# Mutating a nanobody against a plant ACT-like domain

The target is a plant bHLH transcription factor ACT-like domain-containing protein from Mesangiospermae.

Target sequence: MQVSVSSVELEKKRGFRINVSMEKSQPELLTSVLEAFEELGLDVLDADVSCADDTAFRLEALGSSQSEAAERSVDEQMVRHAVLQAIKKCMDGSSI

Starting nanobody, numbered sequentially rather than by an antibody scheme: EVQLVESGGGLVQAGGSLRLSCVASGITISNLVLAWYRQPPGNERDWVATIFYESPDYADSVKGRFTVSRDNAKNTLYLQMNSLEPEDTATYYCWDEDNNIWGQGTLVTVSS

The predicted pose of the binder on its target:
Amino acid sequence: MQVSVSSVELEKKRGFRINVSMEKSQPELLTSVLEAFEELGLDVLDADVSCADDTAFRLEALGSSQSEAAERSVDEQMVRHAVLQAIKKCMDGSSI
Amino acid sequence: EVQLVESGGGLVQAGGSLRLSCVASGITISNLVLAWYRQPPGNERDWVATIFYESPDYADSVKGRFTVSRDNAKNTLYLQMNSLEPEDTATYYCWDEDNNIWGQGTLVTVSS
């Protein structure tokens, strides 16, 4: 499993690009990541999911700050924490 | 009772290496989000590294020099620090992000 978060500049707004690679499909992960972006005050500009049914799952998402308040309060660390919690929730949920 | 206890800090010359350990008790670490932070003298705590399962991530300032890892059998989180610089001088803390529990810290001093 690989998770990366980077800051990007999007038309004078602070944005974040997320890449998730997993060896097992997590179909609910996209929904959980979108919910995490919403809770952080980020607009989702793009999201891509690709699956090789038996070998790889990849998710890429791009979000931008909805407001100047979100821009001042949200950083890479907060985005990364939210994404990792979304992954954990998906993995814990599938165990139940 | 959940506790995190760091060790391995000390005085080292620039260019040297140290390995920090964080032993957890009262919880199993295998599925936790765990992190290392550091607090330079007179400054705020800065993120250093995070690990979740086999997925490490690093601050740009330490990437390529530090390696975070864990040993689930020993219930221990590690930070291997190589090519140390005087700016790495800080108290290093381990953090259990899931339960919001911090260790007490271990001091690393890098002399020039």
């Amino acid at each position: 499993m690989q998770v990366s978060v980077s800051s990007v500049e999007l038309e004078k707004k602070r944005g974040f690009r997320i890449n998730v690679s997993m060896e097992k499909s997590q179909p609910e992960l996209l929904t959980s990541v979108l919910e995490a972006f919403e809770e952080l005050g980020l607009d989702v500009l793009d999201a891509d999911v690709s699956c090789a049914d038996d070998t790889a799952f990849r998710l890429e998402a791009l979000g931008s700050s909805q407001s100047e308040a979100a821009e001042r309060s949200v950083d890479e660390q907060m985005v990364r924490h939210a994404v990792l919690q979304a992954i954990k929730k998906c993995m814990d949920g599938s165990s139940i | 009772e959940v506790q995190l206890v760091e060790s391995g800090g000390g005085l080292v010359q620039a260019g040297g290496s140290l390995r920090l350990s964080c032993v957890a008790s009262g919880i199993t670490i295998s599925n936790l989000v765990l992190a290392w932070y550091r607090q330079p003298p007179g400054n705020e705590r800065d993120w250093v590294a995070t690990i979740f399962y086999e997925s490490p991530d690093y601050a740009d300032s330490v990437k390529g020099r530090f390696t975070v890892s864990r040993d689930n059998a020993k219930n221990t989180l590690y930070l291997q620090m190589n090519s140390l610089e005087p700016e790495d001088t800080a108290t290093y803390y381990c953090w259990d992000e899931d339960n919001n529990i911090w260790g007490q810290g271990t001091l690393v001093t890098v002399s020039s």

Every structure and binding effect described here is computed, not measured.

## CDR2 and CDR3

Carrying Y53F and S55V, the nanobody is probably a weaker binder than the starting design. Both mutations remove a hydroxyl from CDR2 and make the loop more hydrophobic. Neither molecule can be placed reliably on the target, so no contacts explain the loss. The starting sequence remains the working design.

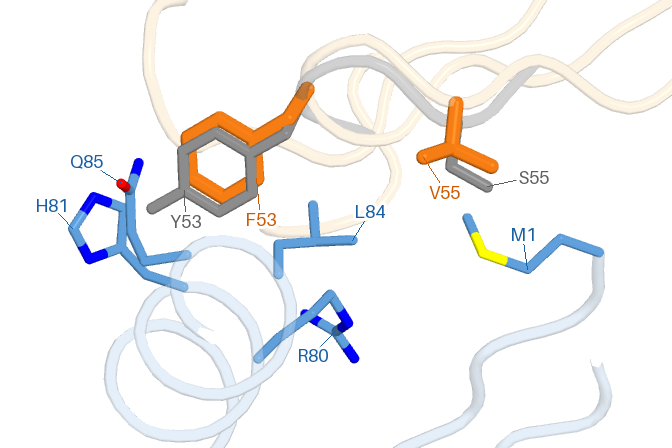
Y53F and S55V near target Met1, Arg80, His81, Leu84 and Gln85, with the old binder laid onto the new pose, old side chains in gray, new ones in orange and target residues in blue. Each close-up shows one of several predicted models, with close polar atoms joined by dashes; the text goes by what most predictions agree on, which may be fewer bonds.

One would expect the E97D and D98E mutant to bind more tightly than the working design. Exchanging these CDR3 acids keeps the charge but changes each carboxylate's reach, and a defined pose now appears. Binder Glu98 lies against target Gln85 and forms a salt bridge with Lys89. Binder Asp97 rests on target Ala82, though close to the like charge of Glu39. Either mutation could be responsible, and both are carried forward.

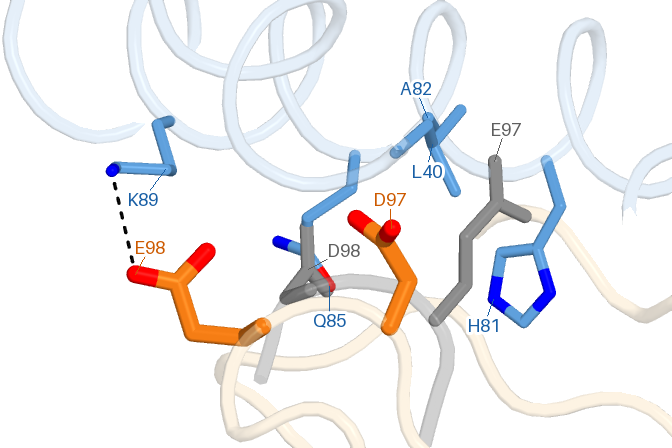
E97D and D98E near target Leu40, His81, Ala82, Gln85 and Lys89, with the old binder laid onto the new pose.

## Around binder Tyr53

For Y53L with D57Q, the predicted outcome is a large loss of affinity. In the working design, Tyr53 lies against target Lys88 and Met91 and hydrogen-bonds to Asp92, while binder Asp57 pairs with target Arg80. Leucine cannot make that hydrogen bond, and glutamine lacks the charge for a salt bridge. The mutant has no reliable pose to show which change matters, and it is dropped.

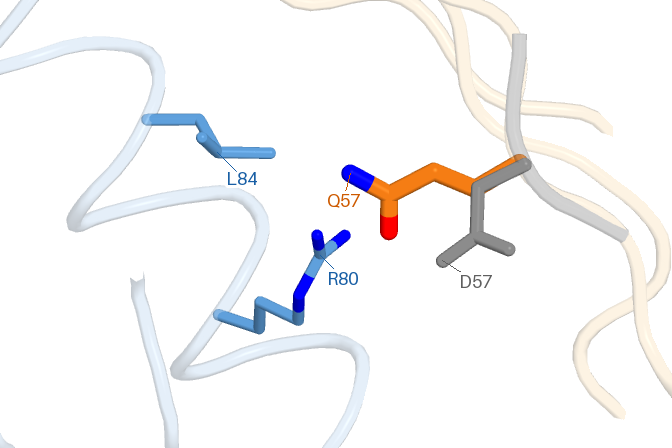
D57Q beside target Arg80 and Leu84, with the mutant laid onto the earlier design's pose.

Adding L34F and Y53L to the working design should make binding much weaker. Binder Leu34, in CDR1, only grazes target His81, and a phenylalanine may be hard to accommodate there. The tyrosine at position 53 is removed again as well. No convincing complex emerges, and neither mutation is kept.

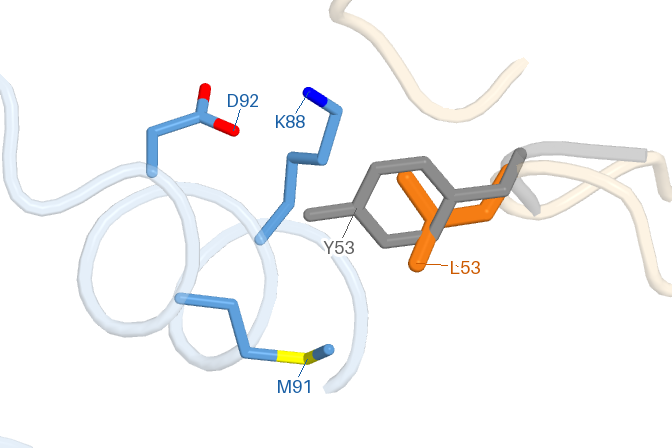
Y53L beside target Lys88, Met91 and Asp92.

Carrying Y53L and S55Y, the nanobody is probably a far weaker binder than the working design. Binder Ser55 has no consistent contact to lose, yet the pose again becomes uncertain, and the pair is discarded. With Y53L common to three large losses, I suspect the leucine in this background, although it has not been tested alone.

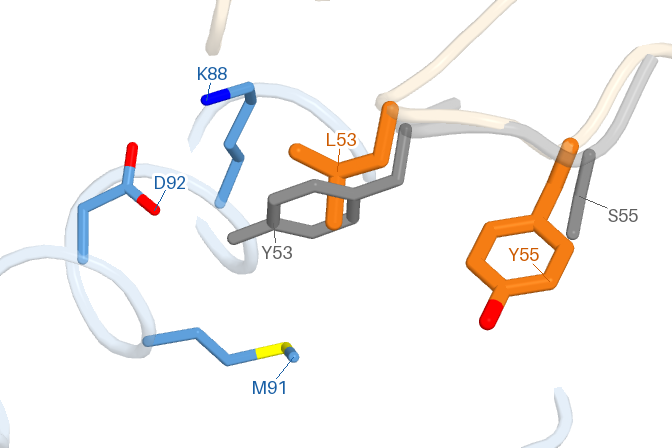
Y53L and S55Y with target Lys88, Met91 and Asp92, the mutant laid onto the earlier design's pose.

## The target helix around His81

One would expect the P56L and N100K mutant to bind more tightly than the working design. Neither position touches the target consistently, before or after, but the nanobody shifts. The backbones of binder Ser30, Asn31 and Val33 give up hydrogen bonds to target Lys88, Gln85 and His81, respectively. In exchange, binder Thr50 packs against target His81 and hydrogen-bonds to it, and binder Asp57 settles against target Arg80. The effect looks indirect, perhaps through freeing CDR2 from its proline. Both mutations join the working design.

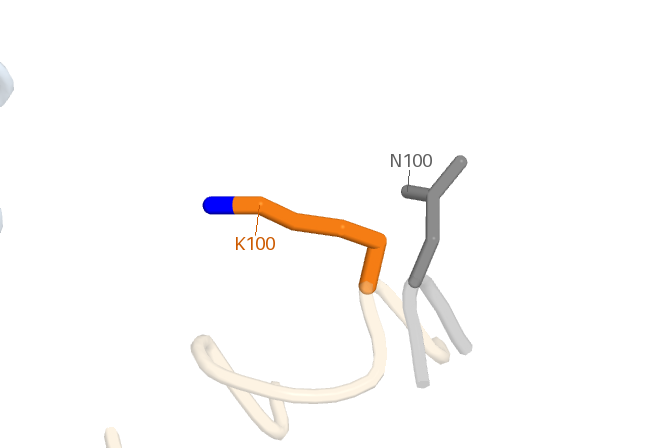
N100K, with the old binder laid onto the new pose and no target residue near enough to draw.

For V33L with D97E, the prediction is a loss of affinity. In the shifted pose, binder Val33 sits against target His81, Leu84 and Gln85, and binder Asp97 hydrogen-bonds to His81 and Gln85. Leucine loses the Gln85 contact, while glutamate touches both partners but makes neither hydrogen bond. Each side chain grows by one carbon, which may be more than this patch suits. The working design stands.

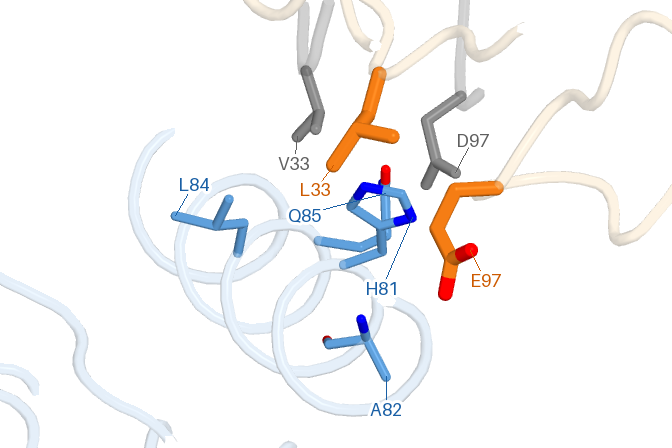
V33L and D97E against target His81, Ala82, Leu84 and Gln85.

Adding E54P and W95N should weaken binding greatly. Binder Glu54 only brushes target Met1, as binder Trp95 does target His81, so direct contacts hardly explain why the mutant lacks a dependable pose. Proline restricts the backbone, and removing a tryptophan can leave a cavity, so either could disturb loop shape. Both are set aside.

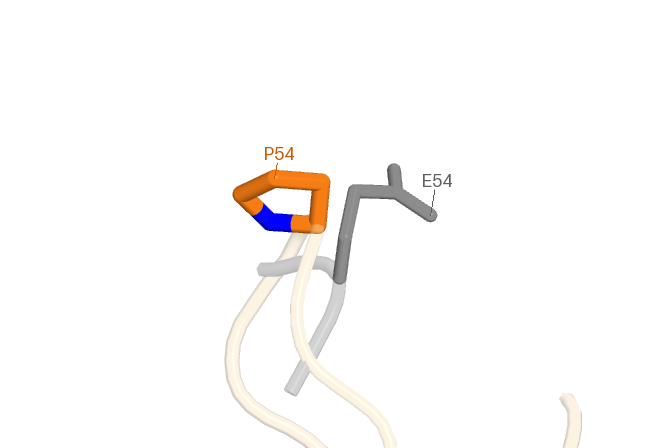
E54P, with no target residue near enough to draw.

## CDR1 and target Lys88

Carrying N31D and L32V, the nanobody probably binds about as well as the working design. Binder Asn31 rests on target Lys88, whereas aspartate only grazes it despite the complementary charge. Position 32 skims the same lysine as either leucine or valine, and binder Val33 loses its contact with target Gln85. These small changes seem to cost little, but the pair is not adopted.

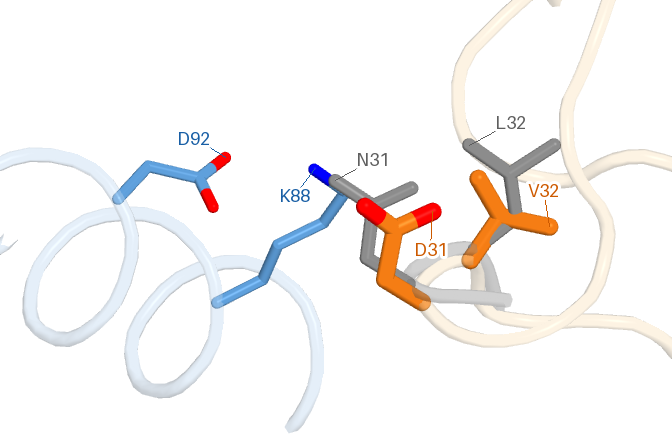
N31D and L32V near target Lys88 and Asp92.

One would expect the N31L and Y53K mutant to bind far more weakly than the working design. It replaces binder Asn31, against target Lys88, and binder Tyr53, which now lies on target Met1 and Met91. Lysine may be a poor partner for two methionines, particularly with the positive Lys88 nearby. Without a trustworthy pose, that remains an inference, and N31L may contribute too. Neither is kept.

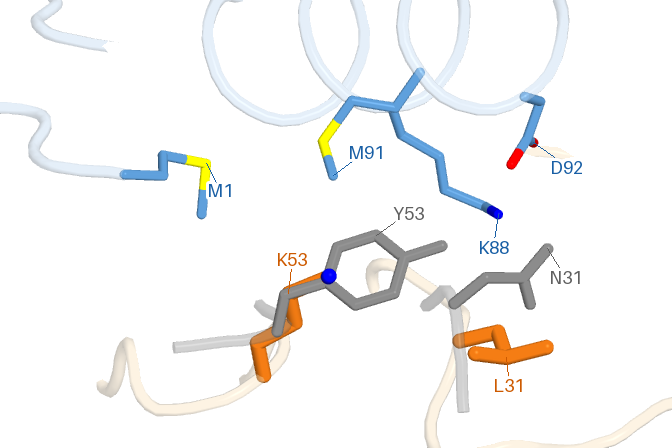
Y53K and N31L near target Met1, Lys88, Met91 and Asp92.

For N31D with L32F, the predicted affinity is essentially unchanged. Binder Asp31 now makes a backbone hydrogen bond to target Lys88, while Phe32 has only the glancing contact with that lysine that leucine had. Since both smaller and larger residues pass at position 32, it does not appear to fill a snug pocket. The working design stays as it is.

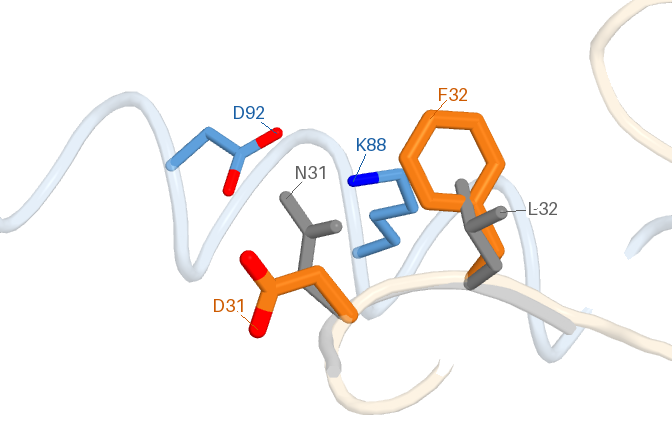
N31D and L32F near target Lys88 and Asp92.

## The target's N terminus and the neighboring helix

Adding F52M and E98G should make binding much weaker. Binder Phe52 nestles among target Met1, Leu84, Ile87, Lys88 and Met91, and binder Glu98 has its salt bridge with Lys88 in the current pose. Methionine replaces a rigid ring with a flexible chain, while glycine removes the charge and may loosen CDR3. Either could explain why the mutant cannot be placed with confidence, and it is dropped.

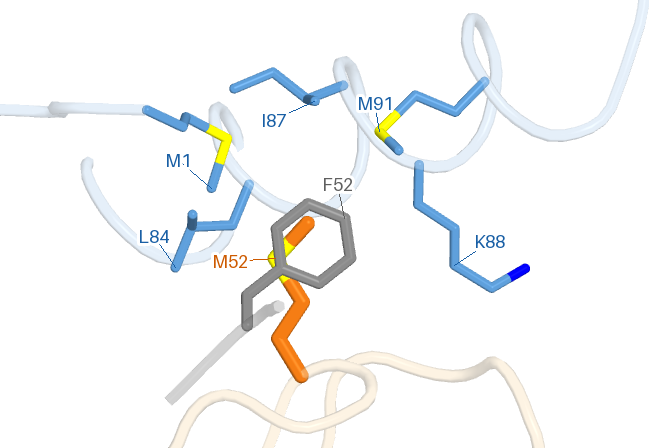
F52M among target Met1, Leu84, Ile87, Lys88 and Met91.

Carrying T50L and E54N, the nanobody is probably a far weaker binder than the working design. Binder Thr50 both touches and hydrogen-bonds to target His81, and leucine is bulkier and has no hydroxyl. Because binder Glu54 merely brushes target Met1, T50L seems the likelier cause, though the mutant offers no reliable pose to check. Neither mutation goes forward.

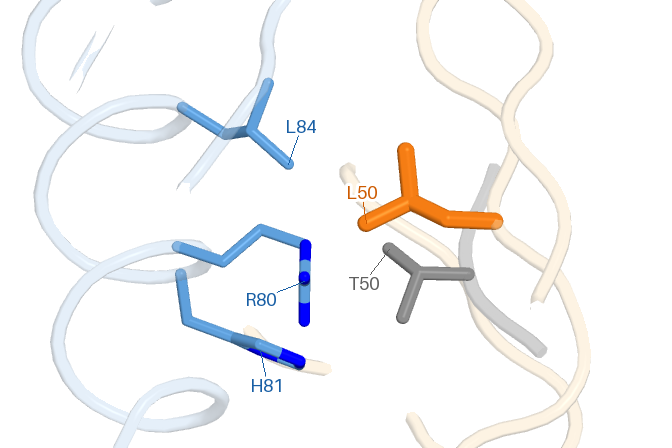
T50L beside target Arg80, His81 and Leu84.

One would expect the F52Y and Y53F mutant to bind much more weakly than the working design. In effect, a hydroxyl moves from one ring to its neighbor, and the pose becomes uncertain. Binder Phe52 occupies a largely nonpolar patch around target Leu84 and Ile87, where burying a hydroxyl could be costly. Altering binder Tyr53, against target Met1 and Met91, may also matter. The pair is discarded.

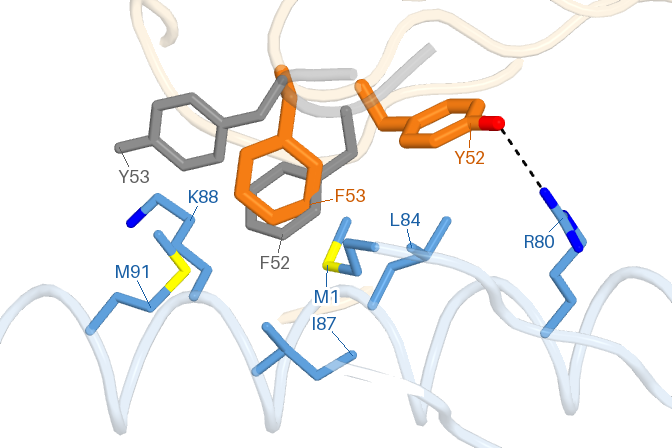
F52Y and Y53F with target Met1, Arg80, Leu84, Ile87, Lys88 and Met91.

For E54D with D97L, the predicted outcome is lower affinity. Binder Asp54 gains a hydrogen bond to the backbone of target Met1. Binder Leu97 still touches target His81 but cannot make aspartate's hydrogen bonds to His81 and Gln85. Binder Val33 also loses its packing against those two residues, as does Thr50 against His81. The losses on the helix seem to outweigh the new bond, and the working design is unchanged.

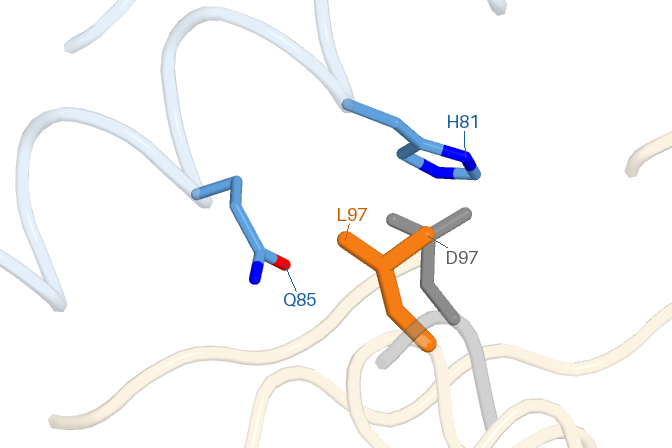
D97L beside target His81 and Gln85.

Adding S55Y and D57Q should make binding tighter. Where binder Ser55 only skimmed target Met1 and Leu84, tyrosine packs against Val3, Arg80 and Leu84 and hydrogen-bonds to both Arg80 and the Val3 backbone, bridging a target strand and the helix. Binder Gln57 gives up the salt bridge and only brushes Arg80, so the tyrosine plausibly more than pays for that loss. Both mutations fared badly earlier, but alongside Y53L and before the pose shifted. Now both enter the working design.

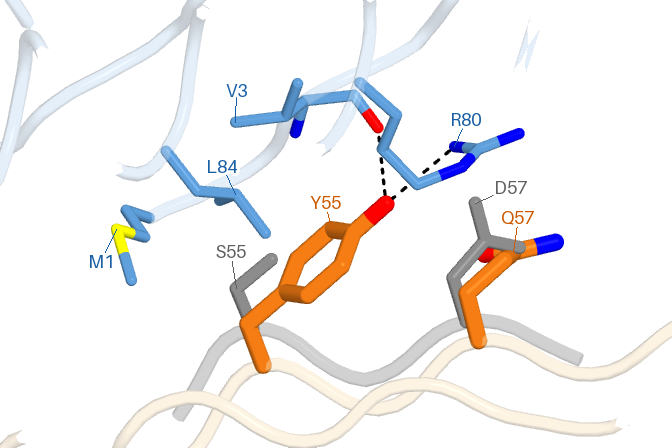
S55Y and D57Q with target Met1, Val3, Arg80 and Leu84.

Carrying L32N and Y53L, the nanobody probably binds much like the new working design. Binder Asn32 turns a glancing contact with target Lys88 into a hydrogen bond. Binder Leu53 touches target Met1 and Met91, where tyrosine touched only Met91. Elsewhere, binder Asn31 gains a backbone hydrogen bond to target Lys88, binder Tyr55 reaches target Met1, and binder Glu98 hydrogen-bonds to target Gln85.

Leucine is therefore tolerated at position 53 here. Perhaps the tyrosine matters less now that it no longer bonds to target Asp92, or perhaps L32N compensates. With no clear predicted gain, the pair is not adopted.

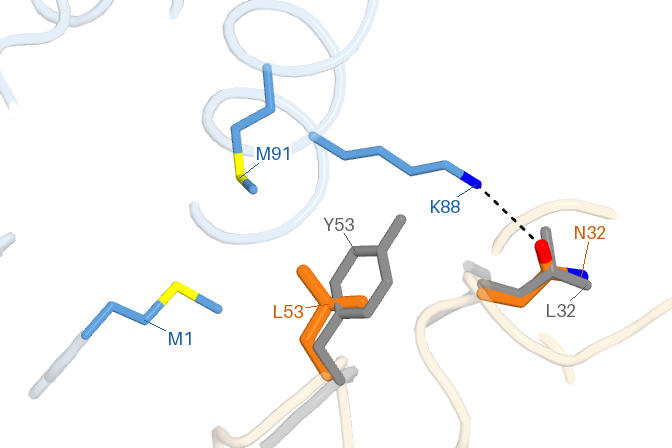
Y53L and L32N near target Met1, Lys88 and Met91.

## The interface as a whole

The best design overall carries S55Y, P56L, D57Q, E97D, D98E and N100K. It is predicted to bind far better than the starting nanobody, and its modelled interface is moderately confident.

Final sequence: EVQLVESGGGLVQAGGSLRLSCVASGITISNLVLAWYRQPPGNERDWVATIFYEYLQYADSVKGRFTVSRDNAKNTLYLQMNSLEPEDTATYYCWDDENKIWGQGTLVTVSS

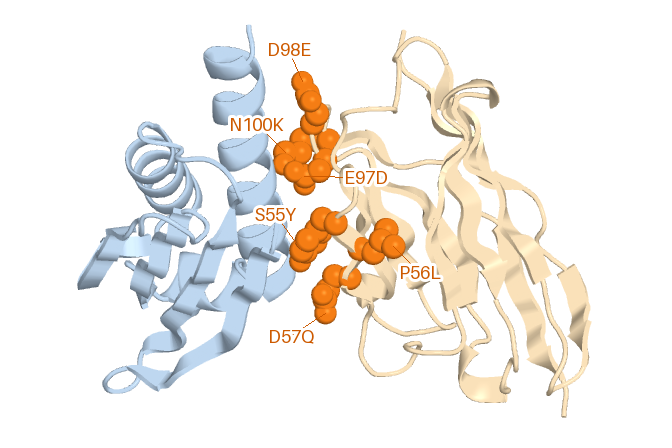
The final complex, with the target in pale blue, the binder in pale orange and side chains that differ from the start as orange spheres.

The predictions favor a binder that covers the target helix from Gln77 to Met91 and reaches across to Met1 and Val3. CDR2 supplies the aromatic contacts: phenylalanine at 52 against target Met1, Leu84 and Lys88, and tyrosine at 55, which combines packing with hydrogen bonds to target Arg80 and the Val3 backbone. Position 53 needs to cover target Met91, and tyrosine is the safer choice, since leucine passes in only one setting.

Around target His81 and Gln85, the models prefer compact binder side chains: Val33 for packing, and Thr50 and Asp97 for hydrogen bonds. Binder Glu98 supplies an acid for target Lys88, and framework Tyr37 and Trp47 rest on target His81 and Gln77, respectively. Binder position 32 is permissive, 31 accepts aspartate, and the charge at 57 appears dispensable alongside Tyr55.

Because every mutation came in a pair, the warnings are inferences. The predictions argue against enlarging binder residues 33, 50 or 97, removing the hydrogen-bonding groups at 50 or 97, replacing Phe52, or putting lysine or phenylalanine at 53. They also suggest avoiding changes that could reshape the loops, such as proline at 54, glycine at 98 or the loss of Trp95.